Mutating a nanobody against a Blautia wexlerae LytTR-type protein

The target was an HTH LytTR-type domain-containing protein from Blautia wexlerae, possibly just one domain of it. Its site combined a largely aromatic helical surface with a neighbouring strand.

Target sequence: MTLNDVDYLEAQNKQVLVCLSNGTTLKIRELFAKCEGVFTPAKGFFKCHRSYIVNLSHIKQFTRTMVTTGISSVPISRNNYSAFKDAYFSYMFDSNSG

Starting nanobody, 119 residues: QVQLAETGGGLVQPGGARTLSCAASESILRFKIMGWYRQAPGKPRELVAEILSTGVLIYGDSLKGRFTISRDNAANTVNLQMNNLAPEDTALYYCNADTSPTPSGDEYWGQGTQVTVSS

Backbone model:
Amino acid sequence: MTLNDVDYLEAQNKQVLVCLSNGTTLKIRELFAKCEGVFTPAKGFFKCHRSYIVNLSHIKQFTRTMVTTGISSVPISRNNYSAFKDAYFSYMFDSNSG
Amino acid sequence: QVQLAETGGGLVQPGGARTLSCAASESILRFKIMGWYRQAPGKPRELVAEILSTGVLIYGDSLKGRFTISRDNAANTVNLQMNNLAPEDTALYYCNADTSPTPSGDEYWGQGTQVTVSS
């Protein structure tokens, strides 16, 4: 598994769900905070909700409250939309448009 | 100077459908973001939908899946399909285009087309 295989991560109790682009879900016994240190904004990931980290390059569409990757949609926290949109545009257009 | 021309507005009955079209005086491939905003009297302007040069779609909160944005490169237009229209959708609809989402981008607006939902 590489970072580019990941659509999003979801925090559960004492586990993290890693949801892959191929529809497979992996469960890892890890703290979500530690996953935040691996799936970073510099690597194209954004924590859009206290329980979700999304891969910015895998987004298909979004609203102020939801972001859709491939098969699934995950929430965007209230008041986090502006930061999410800024991070998305910075990652997708600054690195690609030069 | 880039010109954006909206068409397709008018009077429509509740439950009806309407397609708005935005034609640009330059190739739409120049813009990183194109989309539609709307403003009803006494209300702030709100996002309806945007389509990014990457193909990613952004929708406003109040649309409940009734609206679809698309790009037609051959026609050089960005279109908004509106279904199941309600009186709350009555507004002036503006086309918007931006060469970049950063402050250095050039943003353009159309003059707007009125959509009125009433019997």

Numbering runs sequentially along each chain, not by an antibody scheme. All structures and outcomes here were computed by modelling, and none was measured in an assay.

The target's helical surface included K85, Y88, F89, M92 and F93, while its strand ran from K60 to F62, flanked by loop residues I59, T63 and R64. The nanobody began with L57 and Y59 of CDR2 hydrogen-bonded, backbone to backbone, to that strand. Its L52, T54, V56 and I58, also in CDR2, lay against the target's aromatic rings, as did K32 and I33 of CDR1 and P101 of CDR3. Binder E50 and D61 formed salt bridges with target K85 and R64, respectively. Each design was made from, and compared with, the best so far, called the incumbent.

The first design, L52G, sharply reduced predicted binding. The binder's leucine had rested against target Y88, F89 and F93, and with glycine no reliable complex emerged. Glycine has no side chain to cover those rings, so the loss of hydrophobic contact was a likely cause.

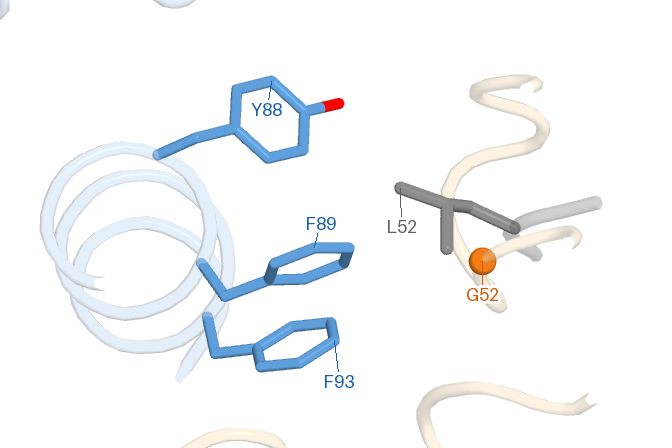
L52G beside target Y88, F89 and F93, with the old side chain in gray, the new residue in orange and the target's residues in blue. The close-ups each come from a single predicted structure, whose polar contacts are dashed; only those that persist from model to model count as bonds in the text.

With I58F/P101W, predicted binding was also greatly reduced. Binder I58 had touched target F62 and F89, and binder P101 had touched F89 and F93. The variant could not be placed with confidence. Larger rings may have crowded the interface, but neither mutation could be blamed individually.

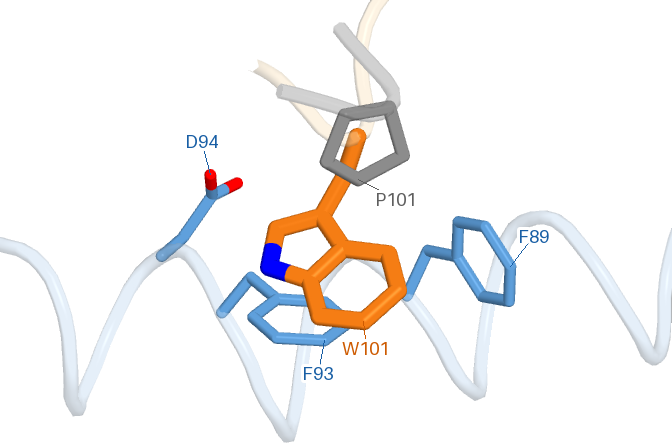
P101W, overlaid on the earlier design's pose, near target F89, F93 and D94.

S53K/L57G left predicted binding essentially unchanged. Binder S53 had only grazed target F93, and lysine found no lasting partner. At binder position 57, glycine kept the backbone bond to target F62 but lost the one to K60. Nearby, binder T54 shifted from target F93 to M92, and binder V56 lost target F62. Main-chain bonds need no particular side chain, which may explain the tolerance. The starting design remained the incumbent.

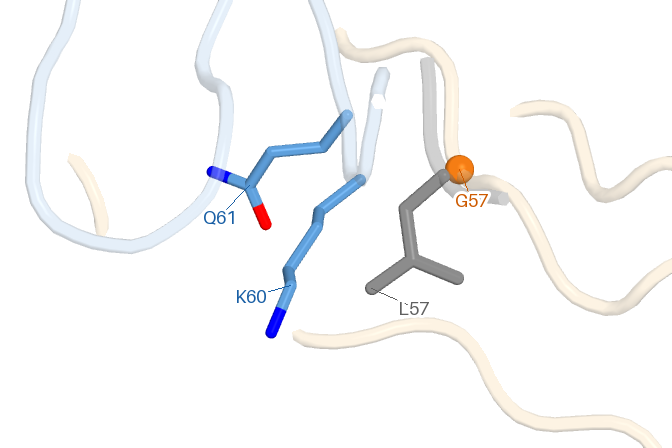
L57G beside target K60 and Q61.

Predicted binding fell steeply with L52P. The leucine's contacts with target Y88, F89 and F93 gave way to an uncertain pose. Proline is shorter and restricts the backbone, so it may have both uncovered the rings and distorted CDR2.

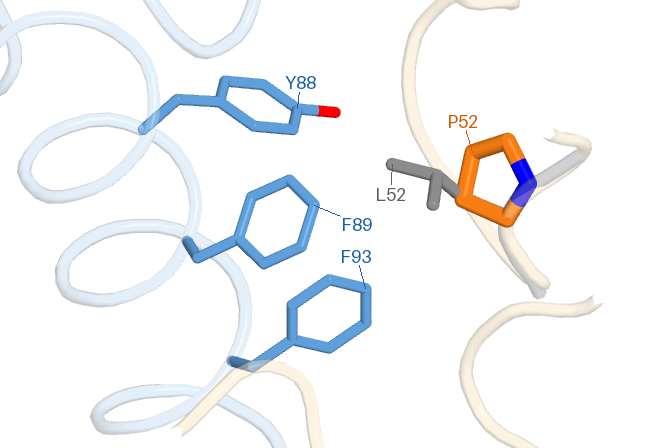
L52P, overlaid on the earlier design's pose, near target Y88, F89 and F93.

L52I/P101V improved predicted binding and became the incumbent. Binder I52 kept target F89 and F93 but no longer reached Y88, while binder V101 met F89 and F93 just as proline had. Both new side chains were branched and nonpolar, a reasonable match for phenylalanine rings, though the contacts alone did not explain the gain. In this model, binder T54 also hydrogen-bonded to target Y88.

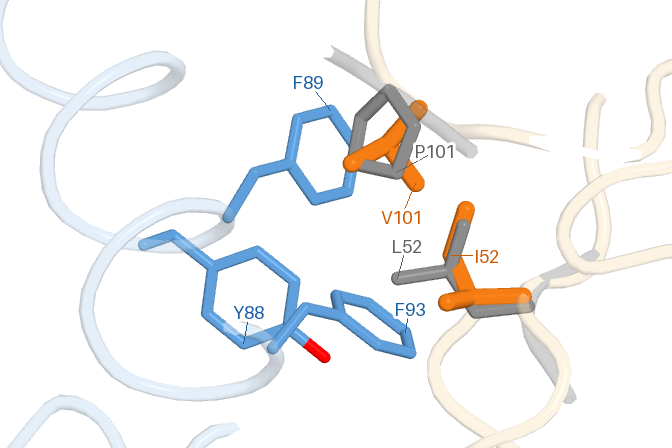
L52I and P101V with target Y88, F89 and F93.

Next came T54E/Y59W, and predicted binding was much reduced. Binder T54 had bonded to target Y88 and touched F93, while binder Y59 had lain against target Q61. No dependable pose remained. A charge beside the aromatic surface or a bulkier ring beside the strand could have been responsible.

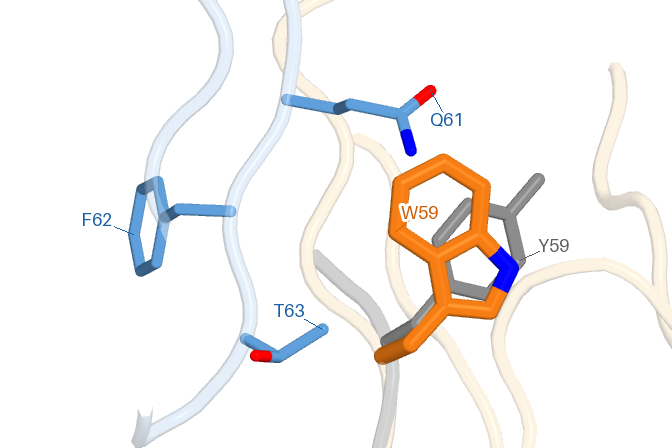
Y59W, overlaid on the earlier design's pose, near target Q61, F62 and T63.

The reversion I52L made no appreciable difference to predicted binding. Leucine regained target Y88 and binder I58 picked up target F89, while binder T54 lost its hydrogen bond to Y88. Since this design differed from the start only by P101V, the valine probably accounted for the earlier gain. The incumbent kept I52.

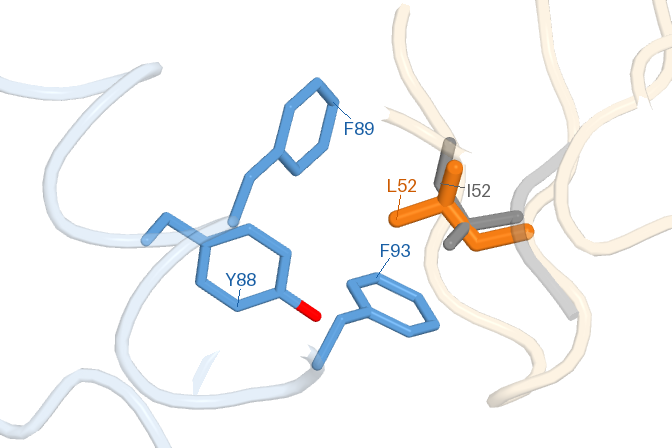
I52L with target Y88, F89 and F93.

G55E reduced predicted binding by a wide margin. The binder's glycine had barely brushed target K60, yet glutamate left the complex poorly defined, so lost contacts were no real explanation. Glycine can adopt backbone angles that other residues find costly, and the CDR2 turn may have depended on that.

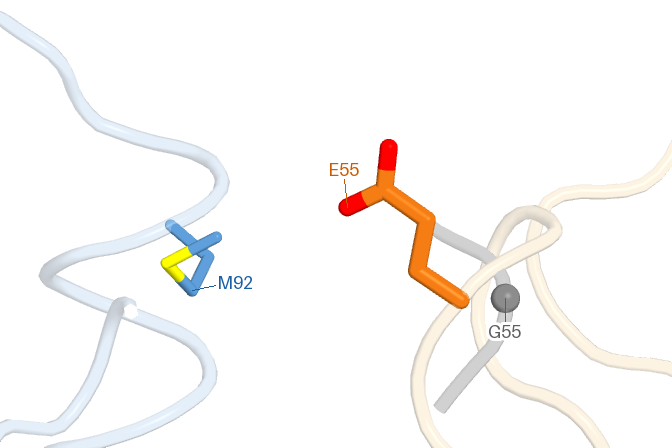
G55E, overlaid on the earlier design's pose, near target M92.

For T54F, predicted binding was far lower, and the nanobody's placement became uncertain. Phenylalanine could not replace the threonine's hydrogen bond to target Y88, and it brought much more bulk next to F93. Either difference may have mattered.

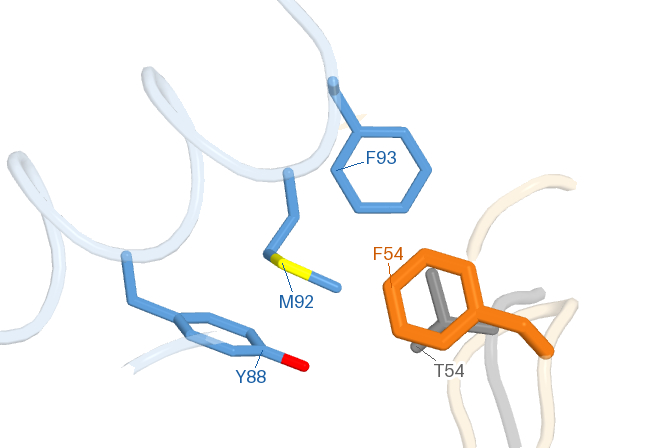
T54F with target Y88, M92 and F93.

T54F/L57T reduced predicted binding too, though less severely. Here binder F54 settled against target Y88, M92 and F93, without the hydrogen bond, and binder T57 kept the backbone bonds to target K60 and F62. Binder I52 gained target Y88, but binder V56 lost both Y88 and F62. L57T seemed to soften the penalty of F54, whose ring may have made its contacts at the valine's expense.

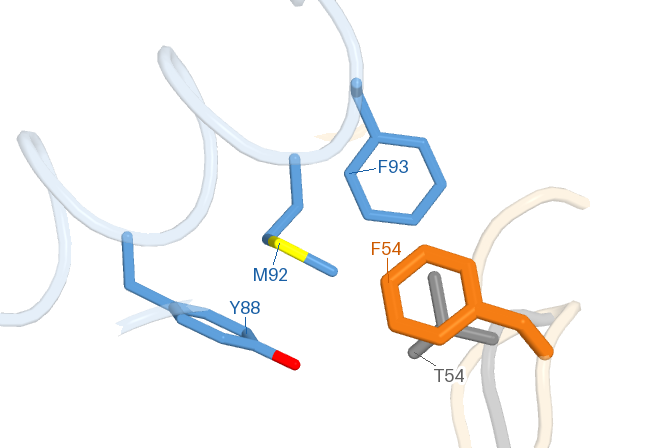
T54F, from the T54F/L57T design, with target Y88, M92 and F93.

T54Y/I58S brought a large reduction in predicted binding, with no trustworthy pose. The pair put a large ring where threonine had bonded to target Y88, and a small polar side chain where isoleucine had covered target F62. Both were plausible liabilities, and their effects could not be separated.

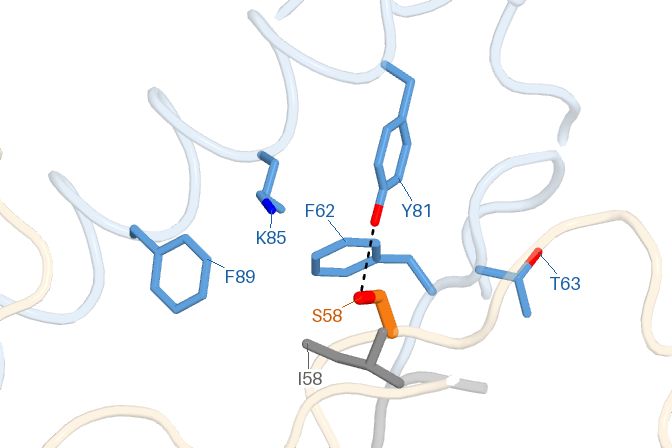
I58S among target F62, T63, Y81, K85 and F89.

Predicted binding improved with Y59L, which joined I52 and V101 in a new incumbent. The binder's tyrosine had leaned on target Q61 and made a backbone bond to F62, and leucine kept only the bond. The contacts did not account for the gain, although leucine may have sat more comfortably beside the paired strands.

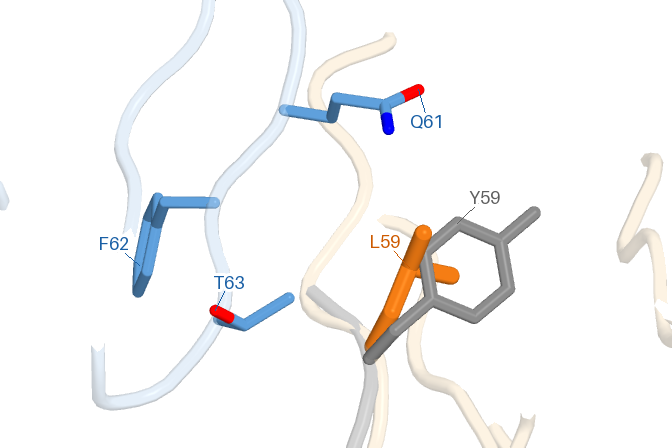
Y59L beside target Q61, F62 and T63.

I52L/T54N improved predicted binding again and was carried forward. Binder L52 added target Y88 to F89 and F93, and binder I58 regained target F89. Like threonine, N54 bonded to target Y88 and touched F93. I52L alone had earlier been neutral and had cost that hydrogen bond, so asparagine may have allowed the bond and the leucine's fuller contact to coexist. T54N was never tested alone.

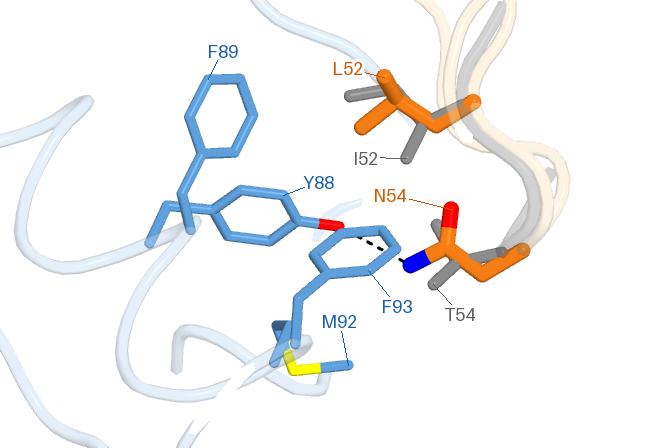
I52L and T54N with target Y88, F89, M92 and F93.

Under L57I/I58L, predicted binding was heavily reduced. Binder I57 preserved the backbone bonds to target K60 and F62, whereas binder L58 held F62 but lost F89. Isoleucine's shape at 58 may have been needed to bridge strand and helix, although the mutation at 57 could also have contributed.

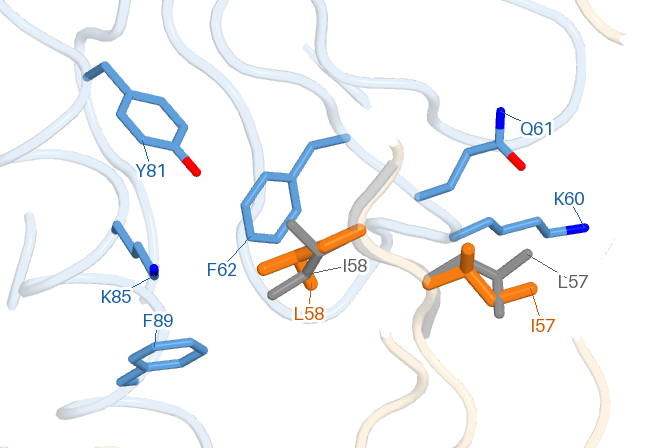
L57I and I58L with target K60, Q61, F62, Y81, K85 and F89.

L59R reduced predicted binding. Arginine made the same backbone bond to target F62 as leucine, so the contacts offered no explanation. A long, charged side chain was perhaps less suited to this position.

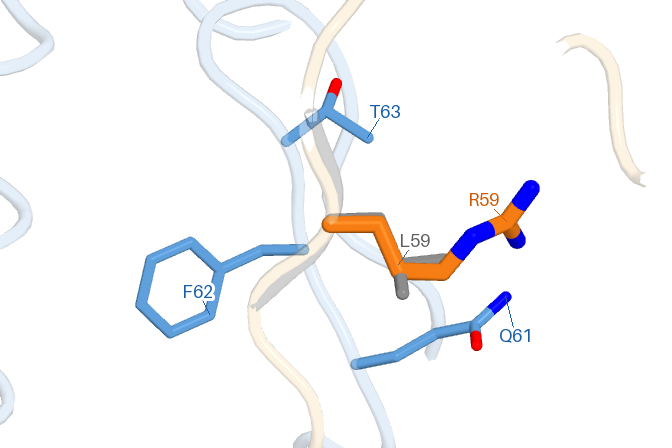
L59R beside target Q61, F62 and T63.

The pair L52A/G55D cut predicted binding sharply. Binder A52 reached only target F93, giving up Y88 and F89, and binder D55 had no stable partner where glycine had skimmed target K60. Either could have caused the drop, as both echoed earlier losses from shrinking L52 or replacing G55.

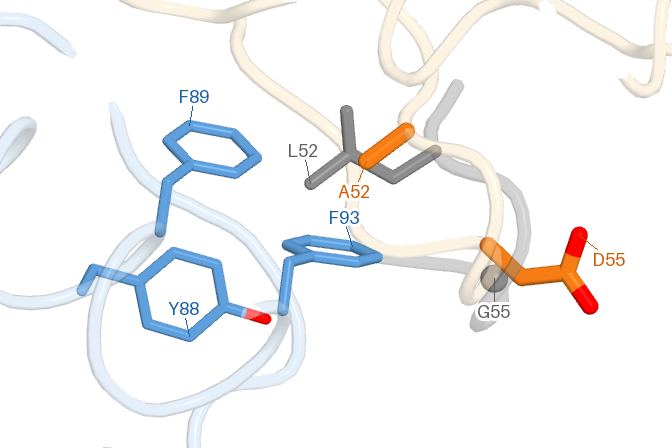
L52A and G55D with target Y88, F89 and F93.

Predicted binding was reduced by V56A/V101A. Binder V56 had nestled among target I59, K60, F62 and Y88, but alanine lost F62 and only grazed the rest. Binder A101 retained target F89 and lost F93. Thinner hydrophobic contact was the likely cause, though each position's share was unknown.

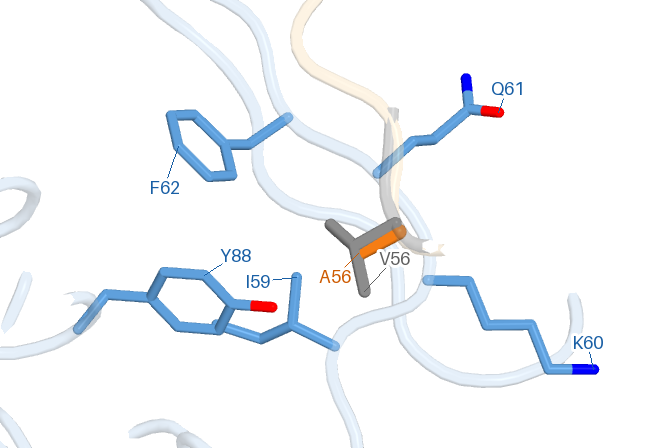
V56A with target I59, K60, Q61, F62 and Y88.

N54Y/I58V left predicted binding far below the incumbent's. Binder Y54 touched target F93 but made no hydrogen bond to Y88, and the shorter binder V58 fell away from target F89. Binder V56 also lost target F62 and Y88, as it had beside F54. That repetition suggested a ring at 54 displaced the loop, though I58V may have added to the loss.

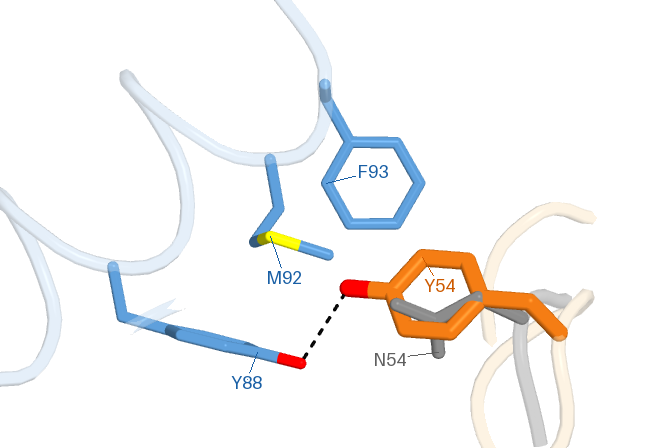
N54Y with target Y88, M92 and F93.

With L59S, predicted binding was reduced, although the backbone bond to target F62 persisted. Again the contacts did not explain the result. Leucine had now outperformed tyrosine, arginine and serine at binder position 59, hinting at a preference for a medium-sized nonpolar side chain.

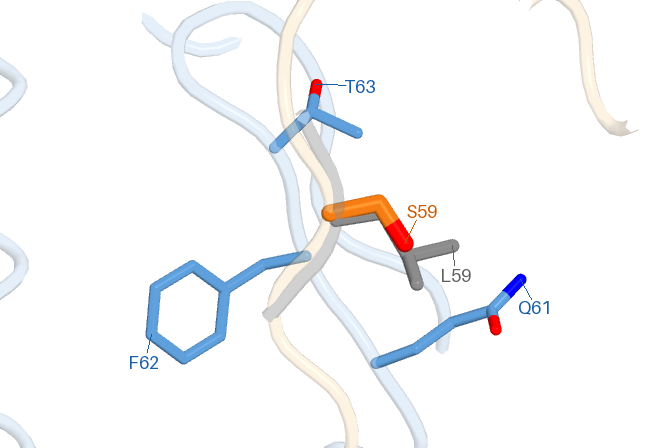
L59S beside target Q61, F62 and T63.

The best design overall carried T54N/Y59L/P101V, with position 52 back at leucine. Its predicted binding was greatly improved over the start, and its interface was modelled with confidence.

Final sequence: QVQLAETGGGLVQPGGARTLSCAASESILRFKIMGWYRQAPGKPRELVAEILSNGVLILGDSLKGRFTISRDNAANTVNLQMNNLAPEDTALYYCNADTSVTPSGDEYWGQGTQVTVSS

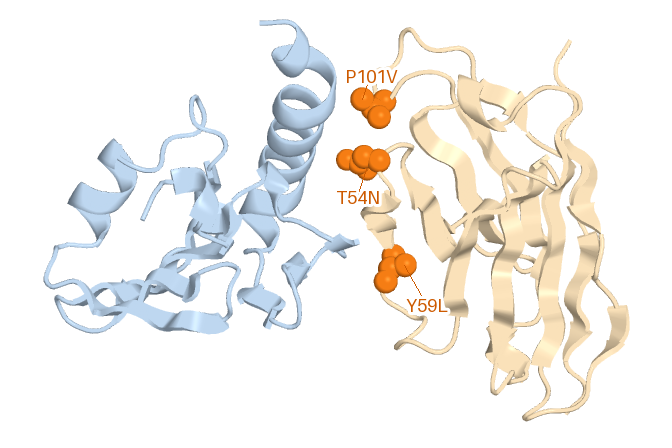
The whole final complex, with the target in pale blue, the nanobody in pale orange and the side chains that differ from the start as orange spheres.

Against this target, the predictions favor a CDR2 that pairs with the K60 to F62 strand while covering Y88, F89 and F93 with medium-sized aliphatic side chains. On the binder, that means leucine or isoleucine at 52, valine at 56 and isoleucine at 58, supported by valine at 101 in CDR3. The evidence for keeping 56 and 58 comes only from paired mutations. Binder positions 57 and 59 supply the backbone bonds, with leucine preferred at 59. Position 54 suits a small polar residue that can bond to target Y88, with asparagine in the best design, and 55 is best left as glycine. At the edges, binder K32 and D61 remain against target F93 and R64, respectively.

The predictions argue against glycine or proline at binder position 52, aromatic rings at 54, acidic residues at 55, and arginine or serine at 59. More tentatively, they discourage alanine at 52, 56 or 101, glutamate at 54, tryptophan at 59 or 101, and replacing I58.